# Antibody substitutions at the surface of NhaP2

The target is the K(+)/H(+) antiporter NhaP2 from Planctomycetes bacterium Poly30, possibly just one domain of it.

Target sequence: MGEIDGDLLLFHIDSSVLACDGAIRDLHLPEGASIALIVRGPKLLAARGHTILREDDQVYVFSQHEERALVTLIFGQPKEV

Starting antibody Fv, with each chain numbered sequentially: VH: QVQLVQSGAEVKKPGSSVKVSCKASGGTFSNYFFIWVRQAPGQGLEWMGRINTNSGAANYAQKFQGRVTITADKSTTTAYMELSSLRSEDTAVYYCARLTFTGEDGLRYDWGQGTLVTVSS VL: DIQMTQSPSTLSASVGDRVTITCRASQSVDELLAWYQQKPGKAPKLLIYKADSLKSGVPSRFSGSGSGTEFTLTISSLQPDDFATYYCQQLKEDPWTFGQGTKLEIK

Backbone model:
Amino acid sequence: MGEIDGDLLLFHIDSSVLACDGAIRDLHLPEGASIALIVRGPKLLAARGHTILREDDQVYVFSQHEERALVTLIFGQPKEV
Amino acid sequence: QVQLVQSGAEVKKPGSSVKVSCKASGGTFSNYFFIWVRQAPGQGLEWMGRINTNSGAANYAQKFQGRVTITADKSTTTAYMELSSLRSEDTAVYYCARLTFTGEDGLRYDWGQGTLVTVSS
Amino acid sequence: DIQMTQSPSTLSASVGDRVTITCRASQSVDELLAWYQQKPGKAPKLLIYKADSLKSGVPSRFSGSGSGTEFTLTISSLQPDDFATYYCQQLKEDPWTFGQGTKLEIK
């Protein structure tokens, strides 16, 4: 088992980030990144293309290291996981 | 193909306000930042602020905080920048730009043609 | 605010020369740096994003490198069409500041 190239990043969605109020399919995430999980209040939400991210969502994103810069442009600065 | 067309040049007195429009035509309006940048005669580019077209939230450079308001109207695909309490040093070309991501091309910036605002007594 | 400092401010070169423009950030901007070309009376044109990613349609003689606080734009063989002012911009945090510009004059 080699080293894993990537991180699991946690984002708190605020209104200033591009992801807020956008549908996942419209964010055009880079190929080396994907949304793993969305927590909205007490609920876990599936990350489907039509899913709209909302302010105060906690969004877990897998990102290969080389894609991290673009991911942070979309989601803002990550929280520590 | 997206084109950004800005409103025409304006001449203003000190202390007044100016509102510049930036209409996007062609393509879609969703998932963009609209960005306002100005350039005084013979000077470099200065970032003023941005607006998230999804949420409507705007962020401003501190230099302009309190004097600038950036808005977007999704139904008319138009962004606006209003600058109040104008001074002579606000004389500049004001550019709007639209920033987004595309799957194949990565980062995309589309620029308007610029709007000259002249502030003189 | 993150300050972006370009050098040189003015550069004179001949067609065919290799030229390099540098941009330094006052703190790390990761790879969130763009390069623009601007010709007189025109809006800026994006050349490079994410420090080293060439925008579609930009000639391959343009290249970018760097990360963190130090970045370069290189034109491998200068052409007459490359006469312009070049700006870097960081996109790490608001305000998305520009460098002061580098004017490239062709002899």

Every structure and outcome here comes from computer prediction, and none from an experiment.

## The heavy-chain binding loops

What does S to T at heavy position 30 do?

Prediction: The candidate ranks about level with the starting design, which remains the running best. Neither side chain keeps steady contact with the target from this CDR-H1 position.

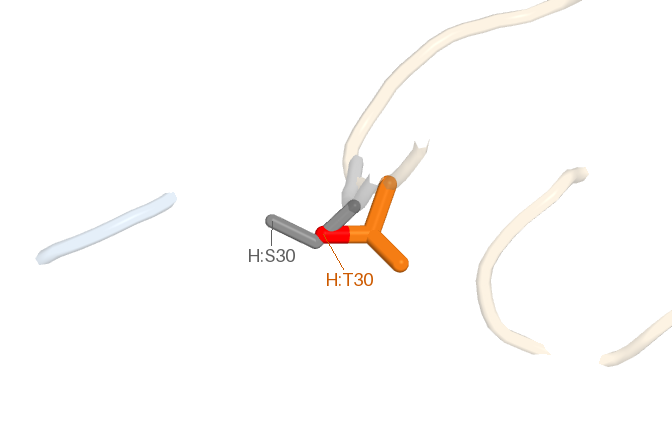
S to T at heavy position 30, with the old side chain gray and the new one orange; target residues, blue in close-ups, are too distant to appear. Throughout, dashed lines are the polar contacts of just the one model drawn; the text follows the consensus of the predictions, so the two can differ.

How does G to A at heavy position 103 compare?

Prediction: Predicted affinity is essentially unchanged, and G103 stays. This CDR-H3 glycine grazes target H28, while alanine brushes both H28 and L29, probably too lightly to matter.

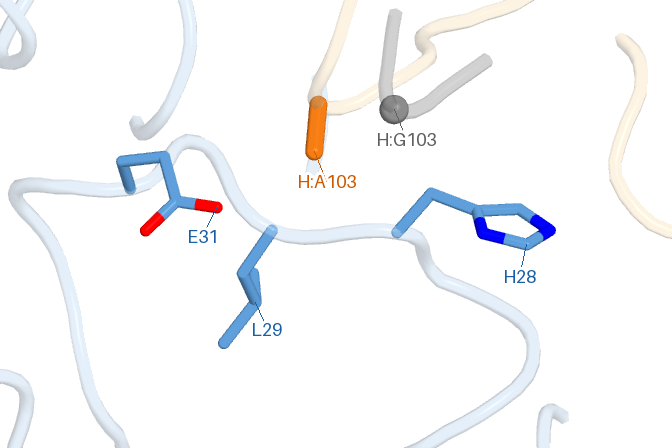
G to A at heavy position 103, with target H28, L29 and E31.

What follows from F to W at heavy position 101?

Prediction: The candidate ranks lower and is dropped. From CDR-H3, F101 rests against a hydrophobic patch of target L18, L70, L73 and I74. Tryptophan keeps L70 and I74 but trades L18 and L73 for H28 and P30, and light W96 replaces light L32 against target L73. The larger ring may fit the patch poorly.

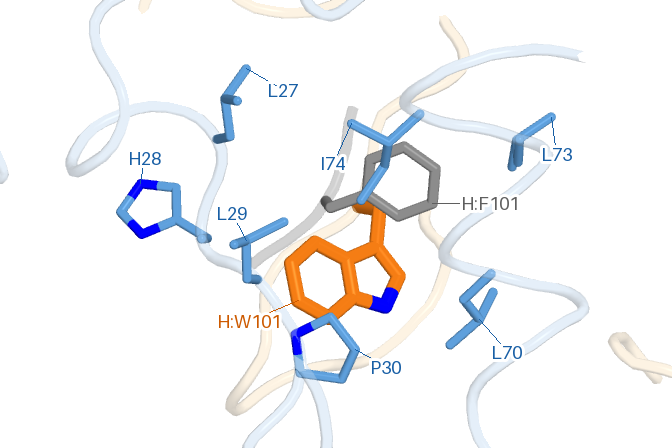
F to W at heavy position 101, with target H28, P30, L70, L73 and I74.

What about N to L at heavy position 52?

Prediction: Predicted affinity is far lower, so N52 stays. In CDR-H2, it hydrogen-bonds to the backbone of target loop residues S15 and V17. Leucine's side chain cannot make such bonds, a plausible cost, though the candidate's placement is too uncertain to show its contacts.

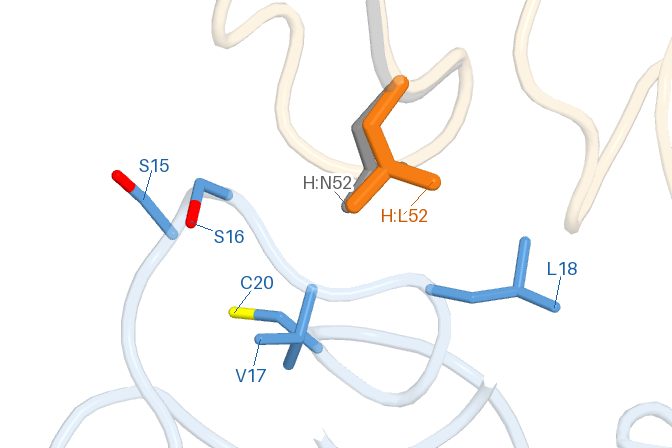
N to L at heavy position 52, with target S15 to L18 and C20.

How does N to M at heavy position 31 fare?

Prediction: It ranks much the same and is not kept. N31 in CDR-H1 lies against target D26, and the longer methionine also reaches G22 and L27. Heavy N52, however, loses its hydrogen bond to the target S15 backbone, which may offset the gain.

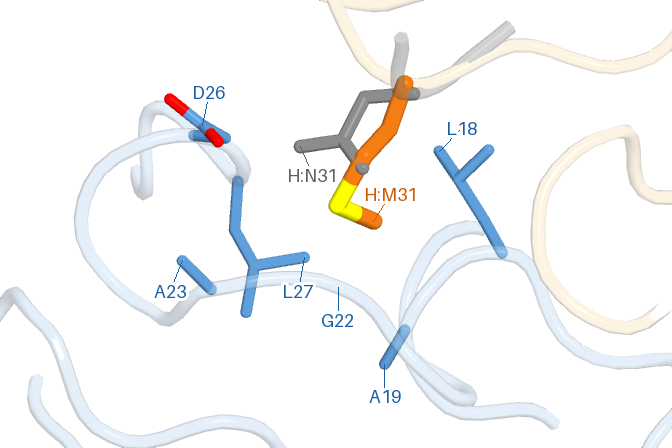
N to M at heavy position 31, with target G22, D26 and L27.

## Light CDR3 and heavy CDR2

What happens with L to Q at light position 91?

Prediction: This candidate ranks lower, and leucine stays. L91 in CDR-L3 only skims target L73, and the glutamine version cannot be placed reliably. A polar amide may be unwelcome beside the hydrophobic patch, but so faint an original contact explains little.

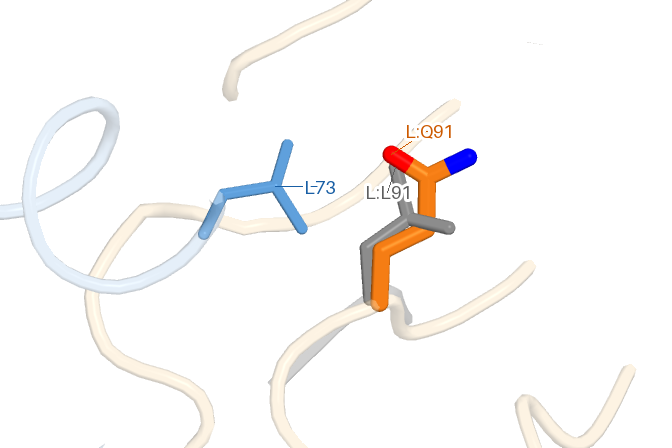
L to Q at light position 91, with target L73.

Where does A to L at heavy position 57 rank?

Prediction: It ranks lower than the running best and is set aside. A57 in CDR-H2 sits against target S15. No dependable arrangement emerges with leucine, perhaps because there is room for little more than a methyl group.

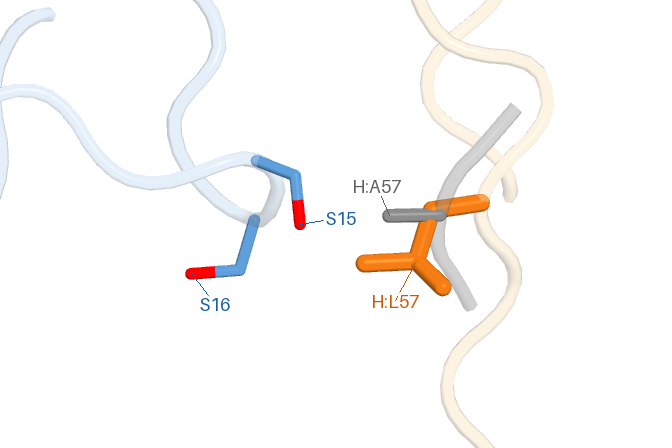
A to L at heavy position 57, with target S15 and S16.

What is the effect of N to F at heavy position 59?

Prediction: Predicted affinity holds about steady, leaving the starting design as the running best. N59 in CDR-H2 just brushes target S16, and phenylalanine finds no lasting partner on the target.

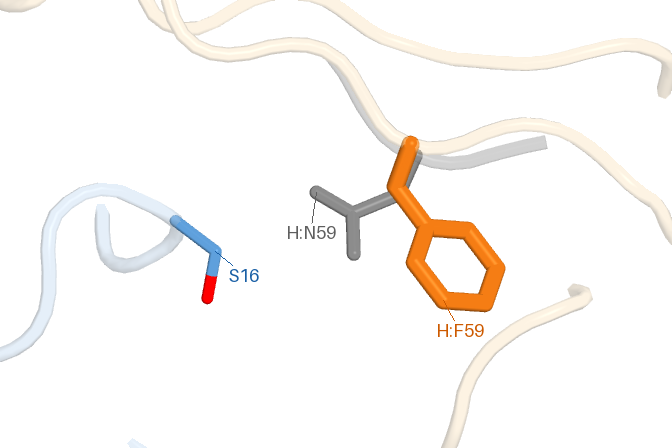
N to F at heavy position 59, with target S16.

## Heavy CDR3 and CDR1

What does F to V at heavy position 101 do?

Prediction: Predicted affinity is higher, and this candidate becomes the running best. Valine keeps phenylalanine's contacts with target L70 and I74 while giving up L18 and L73. Taken with the tryptophan result, this suggests that a compact hydrophobic side chain fits the target helix more comfortably, even when it touches less.

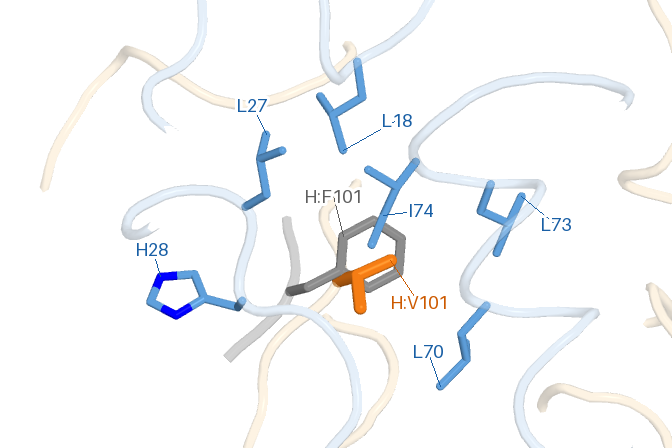
F to V at heavy position 101, with target L18, L70, L73 and I74.

With heavy V101 in place, how does Y to F at heavy position 32 compare?

Prediction: The ranking hardly moves, so Y32 stays. Either ring makes only glancing contact with target L18 from CDR-H1, and the hydroxyl appears dispensable. Heavy R50 also loses its hydrogen bond to the target S16 backbone, without evident cost.

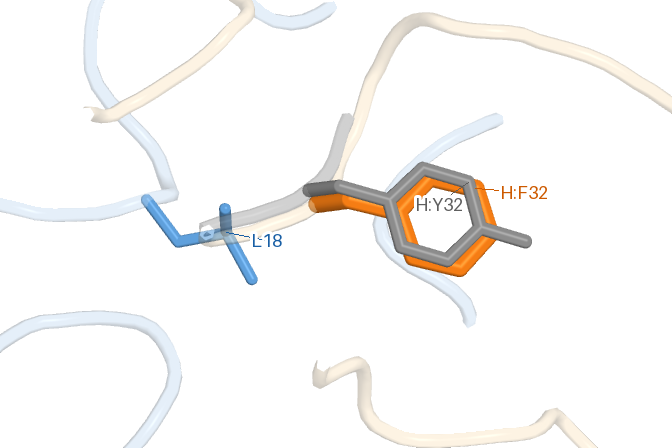
Y to F at heavy position 32, with target L18.

What does S to T at heavy position 30 do in this background?

Prediction: The candidate ranks higher, and T30 joins V101 in the running best. Neither serine nor threonine touches the target consistently, so contacts do not explain the gain. The same substitution was neutral alongside heavy F101, so its benefit may depend on context or reflect variation between predictions.

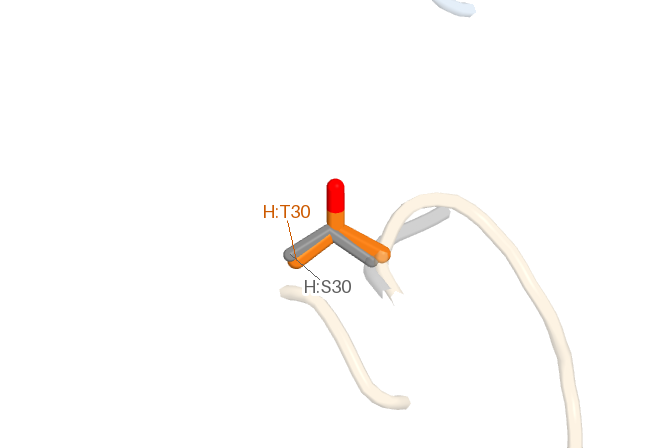
S to T at heavy position 30, with no target residue near enough to draw.

## Heavy CDR2 and neighboring CDR1

What comes of N to T at heavy position 52?

Prediction: Predicted affinity is higher, and the running best now carries heavy T30, T52 and V101. Asparagine's hydrogen bonds to the backbone of target S15 and V17 give way to threonine resting against S16. Heavy F33 loses contact with target V17, and heavy S55 no longer nestles against S15. These losses do not explain a gain, though a short polar side chain may simply fit this loop better.

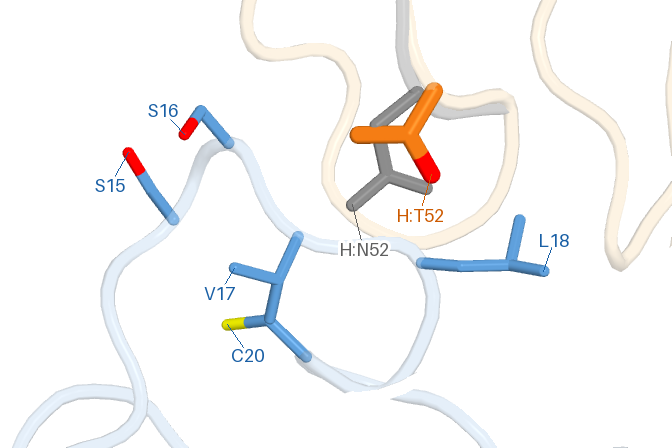
N to T at heavy position 52, with target S15, S16 and V17.

How does N to L at heavy position 54 fare?

Prediction: It ranks lower, and N54 is retained. This CDR-H2 asparagine hydrogen-bonds to the target L18 backbone and leans on D21; leucine keeps only the D21 contact. Heavy T52 gains a bond to the target S16 backbone and heavy S55 settles against S15 again, while heavy N31 leaves target L27. Losing the amide probably contributes to the drop.

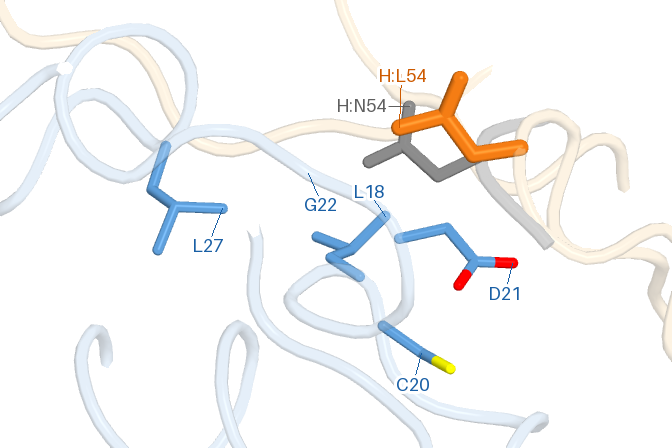
N to L at heavy position 54, with target L18, C20 and D21.

What about T to Y at heavy position 52?

Prediction: The candidate ranks far lower, so T52 stays. Where threonine meets target S16, tyrosine spreads across V17, L18 and C20 and hydrogen-bonds to the L18 and C20 backbone. Heavy F33 and S55 regain their packing against target V17 and S15, respectively.

However, heavy N54 switches its backbone bond from target L18 to D21, and heavy N31 loses its backbone bond to target D26 and its contact with L27. The bulky ring seems to displace its neighbors. Together with leucine's result, this points to a site suited to small polar residues.

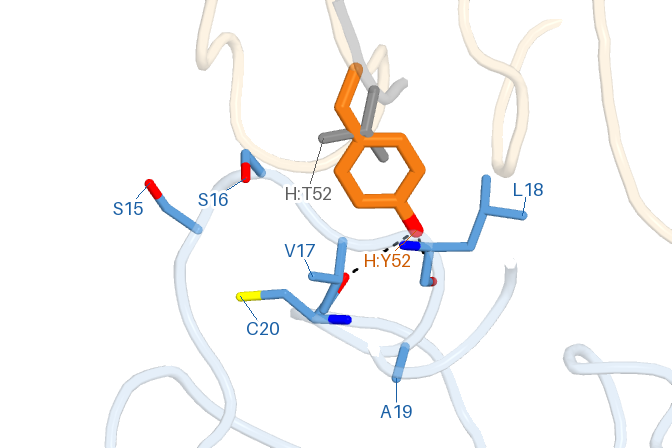
T to Y at heavy position 52, with target S16, V17, L18 and C20.

Where does F to M at heavy position 33 rank?

Prediction: It ranks lower and is not kept. Both side chains lie against target L18 from CDR-H1, so the contacts alone do not explain the difference. A rigid, flat ring may support that leucine better than flexible methionine does.

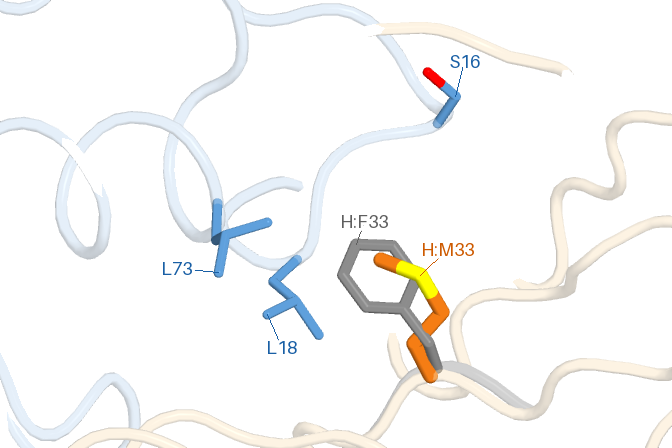
F to M at heavy position 33, with target S16, L18 and L73.

What happens with R to G at heavy position 50?

Prediction: Predicted affinity is far lower, and R50 stays. This CDR-H2 arginine hydrogen-bonds to the target S16 backbone, and with glycine the complex has no trustworthy arrangement. Since that bond disappears harmlessly in the heavy F32 candidate, arginine's bulk or its support of the antibody loop may matter too.

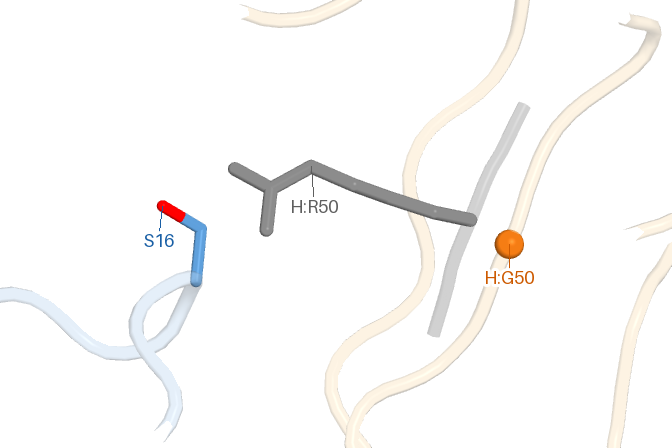
R to G at heavy position 50, with target S16.

What is the effect of N to S at heavy position 54?

Prediction: The candidate ranks lower and is dropped. Serine preserves asparagine's bond to the target L18 backbone and its D21 contact, and adds a bond to the C20 backbone. Heavy F33, T52 and S55 also gain contacts with target V17, S16 and S15, respectively.

Meanwhile, heavy N31 loses target D26 and L27, and light K50 loses target L70. As both leucine and serine rank lower, asparagine's combination of length and polarity may hold the wider interface in position.

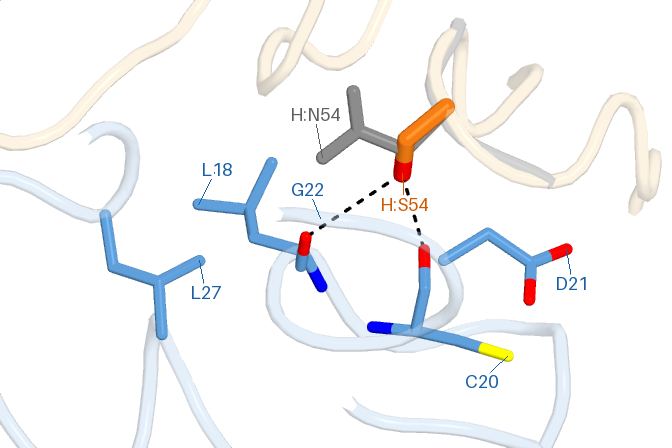
N to S at heavy position 54, with target L18, C20 and D21.

## What the predictions favor against NhaP2

The overall best design carries S to T at heavy position 30, N to T at heavy position 52 and F to V at heavy position 101. It ranks far higher than the starting design, and its interface is modelled with confidence.

Final sequence: VH: QVQLVQSGAEVKKPGSSVKVSCKASGGTFTNYFFIWVRQAPGQGLEWMGRITTNSGAANYAQKFQGRVTITADKSTTTAYMELSSLRSEDTAVYYCARLTVTGEDGLRYDWGQGTLVTVSS VL: DIQMTQSPSTLSASVGDRVTITCRASQSVDELLAWYQQKPGKAPKLLIYKADSLKSGVPSRFSGSGSGTEFTLTISSLQPDDFATYYCQQLKEDPWTFGQGTKLEIK

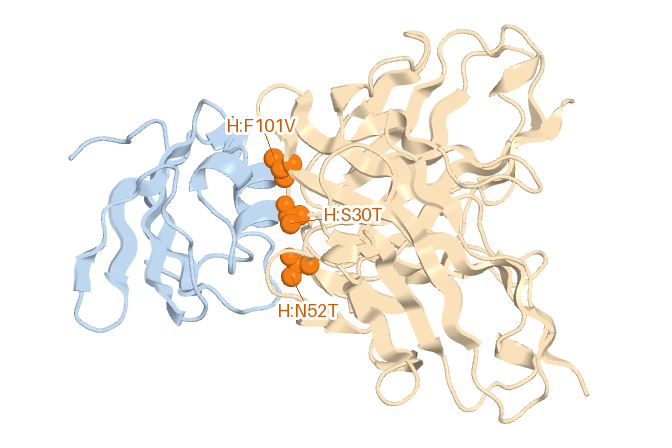
The whole final complex, with the target pale blue, the antibody pale orange and the substituted side chains as orange spheres.

Along the target loop from S15 to D21, the predictions favor polar side chains that can reach the backbone. Heavy R50 bonds to S16, N54 to L18 and S55 to S15, although alternatives to S55 are untested. Heavy positions 52 and 57 appear to need small residues, threonine and alanine, while heavy 33 prefers phenylalanine to methionine against target L18. Nearby, heavy N31 holds target D26 and L27, and methionine is tolerated there in the starting background.

On the target helix, the predictions favor compact, hydrophobic heavy V101, which meets L70, L73 and I74 in the final model. Light L32 and K50 extend the contact across target A69, L70 and L73, and light K92 reaches target Q77; these light positions are also untested. Heavy T30 is favored without a clear structural reason.

The substitutions to avoid are tryptophan at heavy 101, leucine or tyrosine at heavy 52, leucine or serine at heavy 54, leucine at heavy 57, methionine at heavy 33, glycine at heavy 50 and glutamine at light 91. Against this target, predicted affinity seems to depend more on how well a side chain fits among its neighbors than on how much of the target it touches.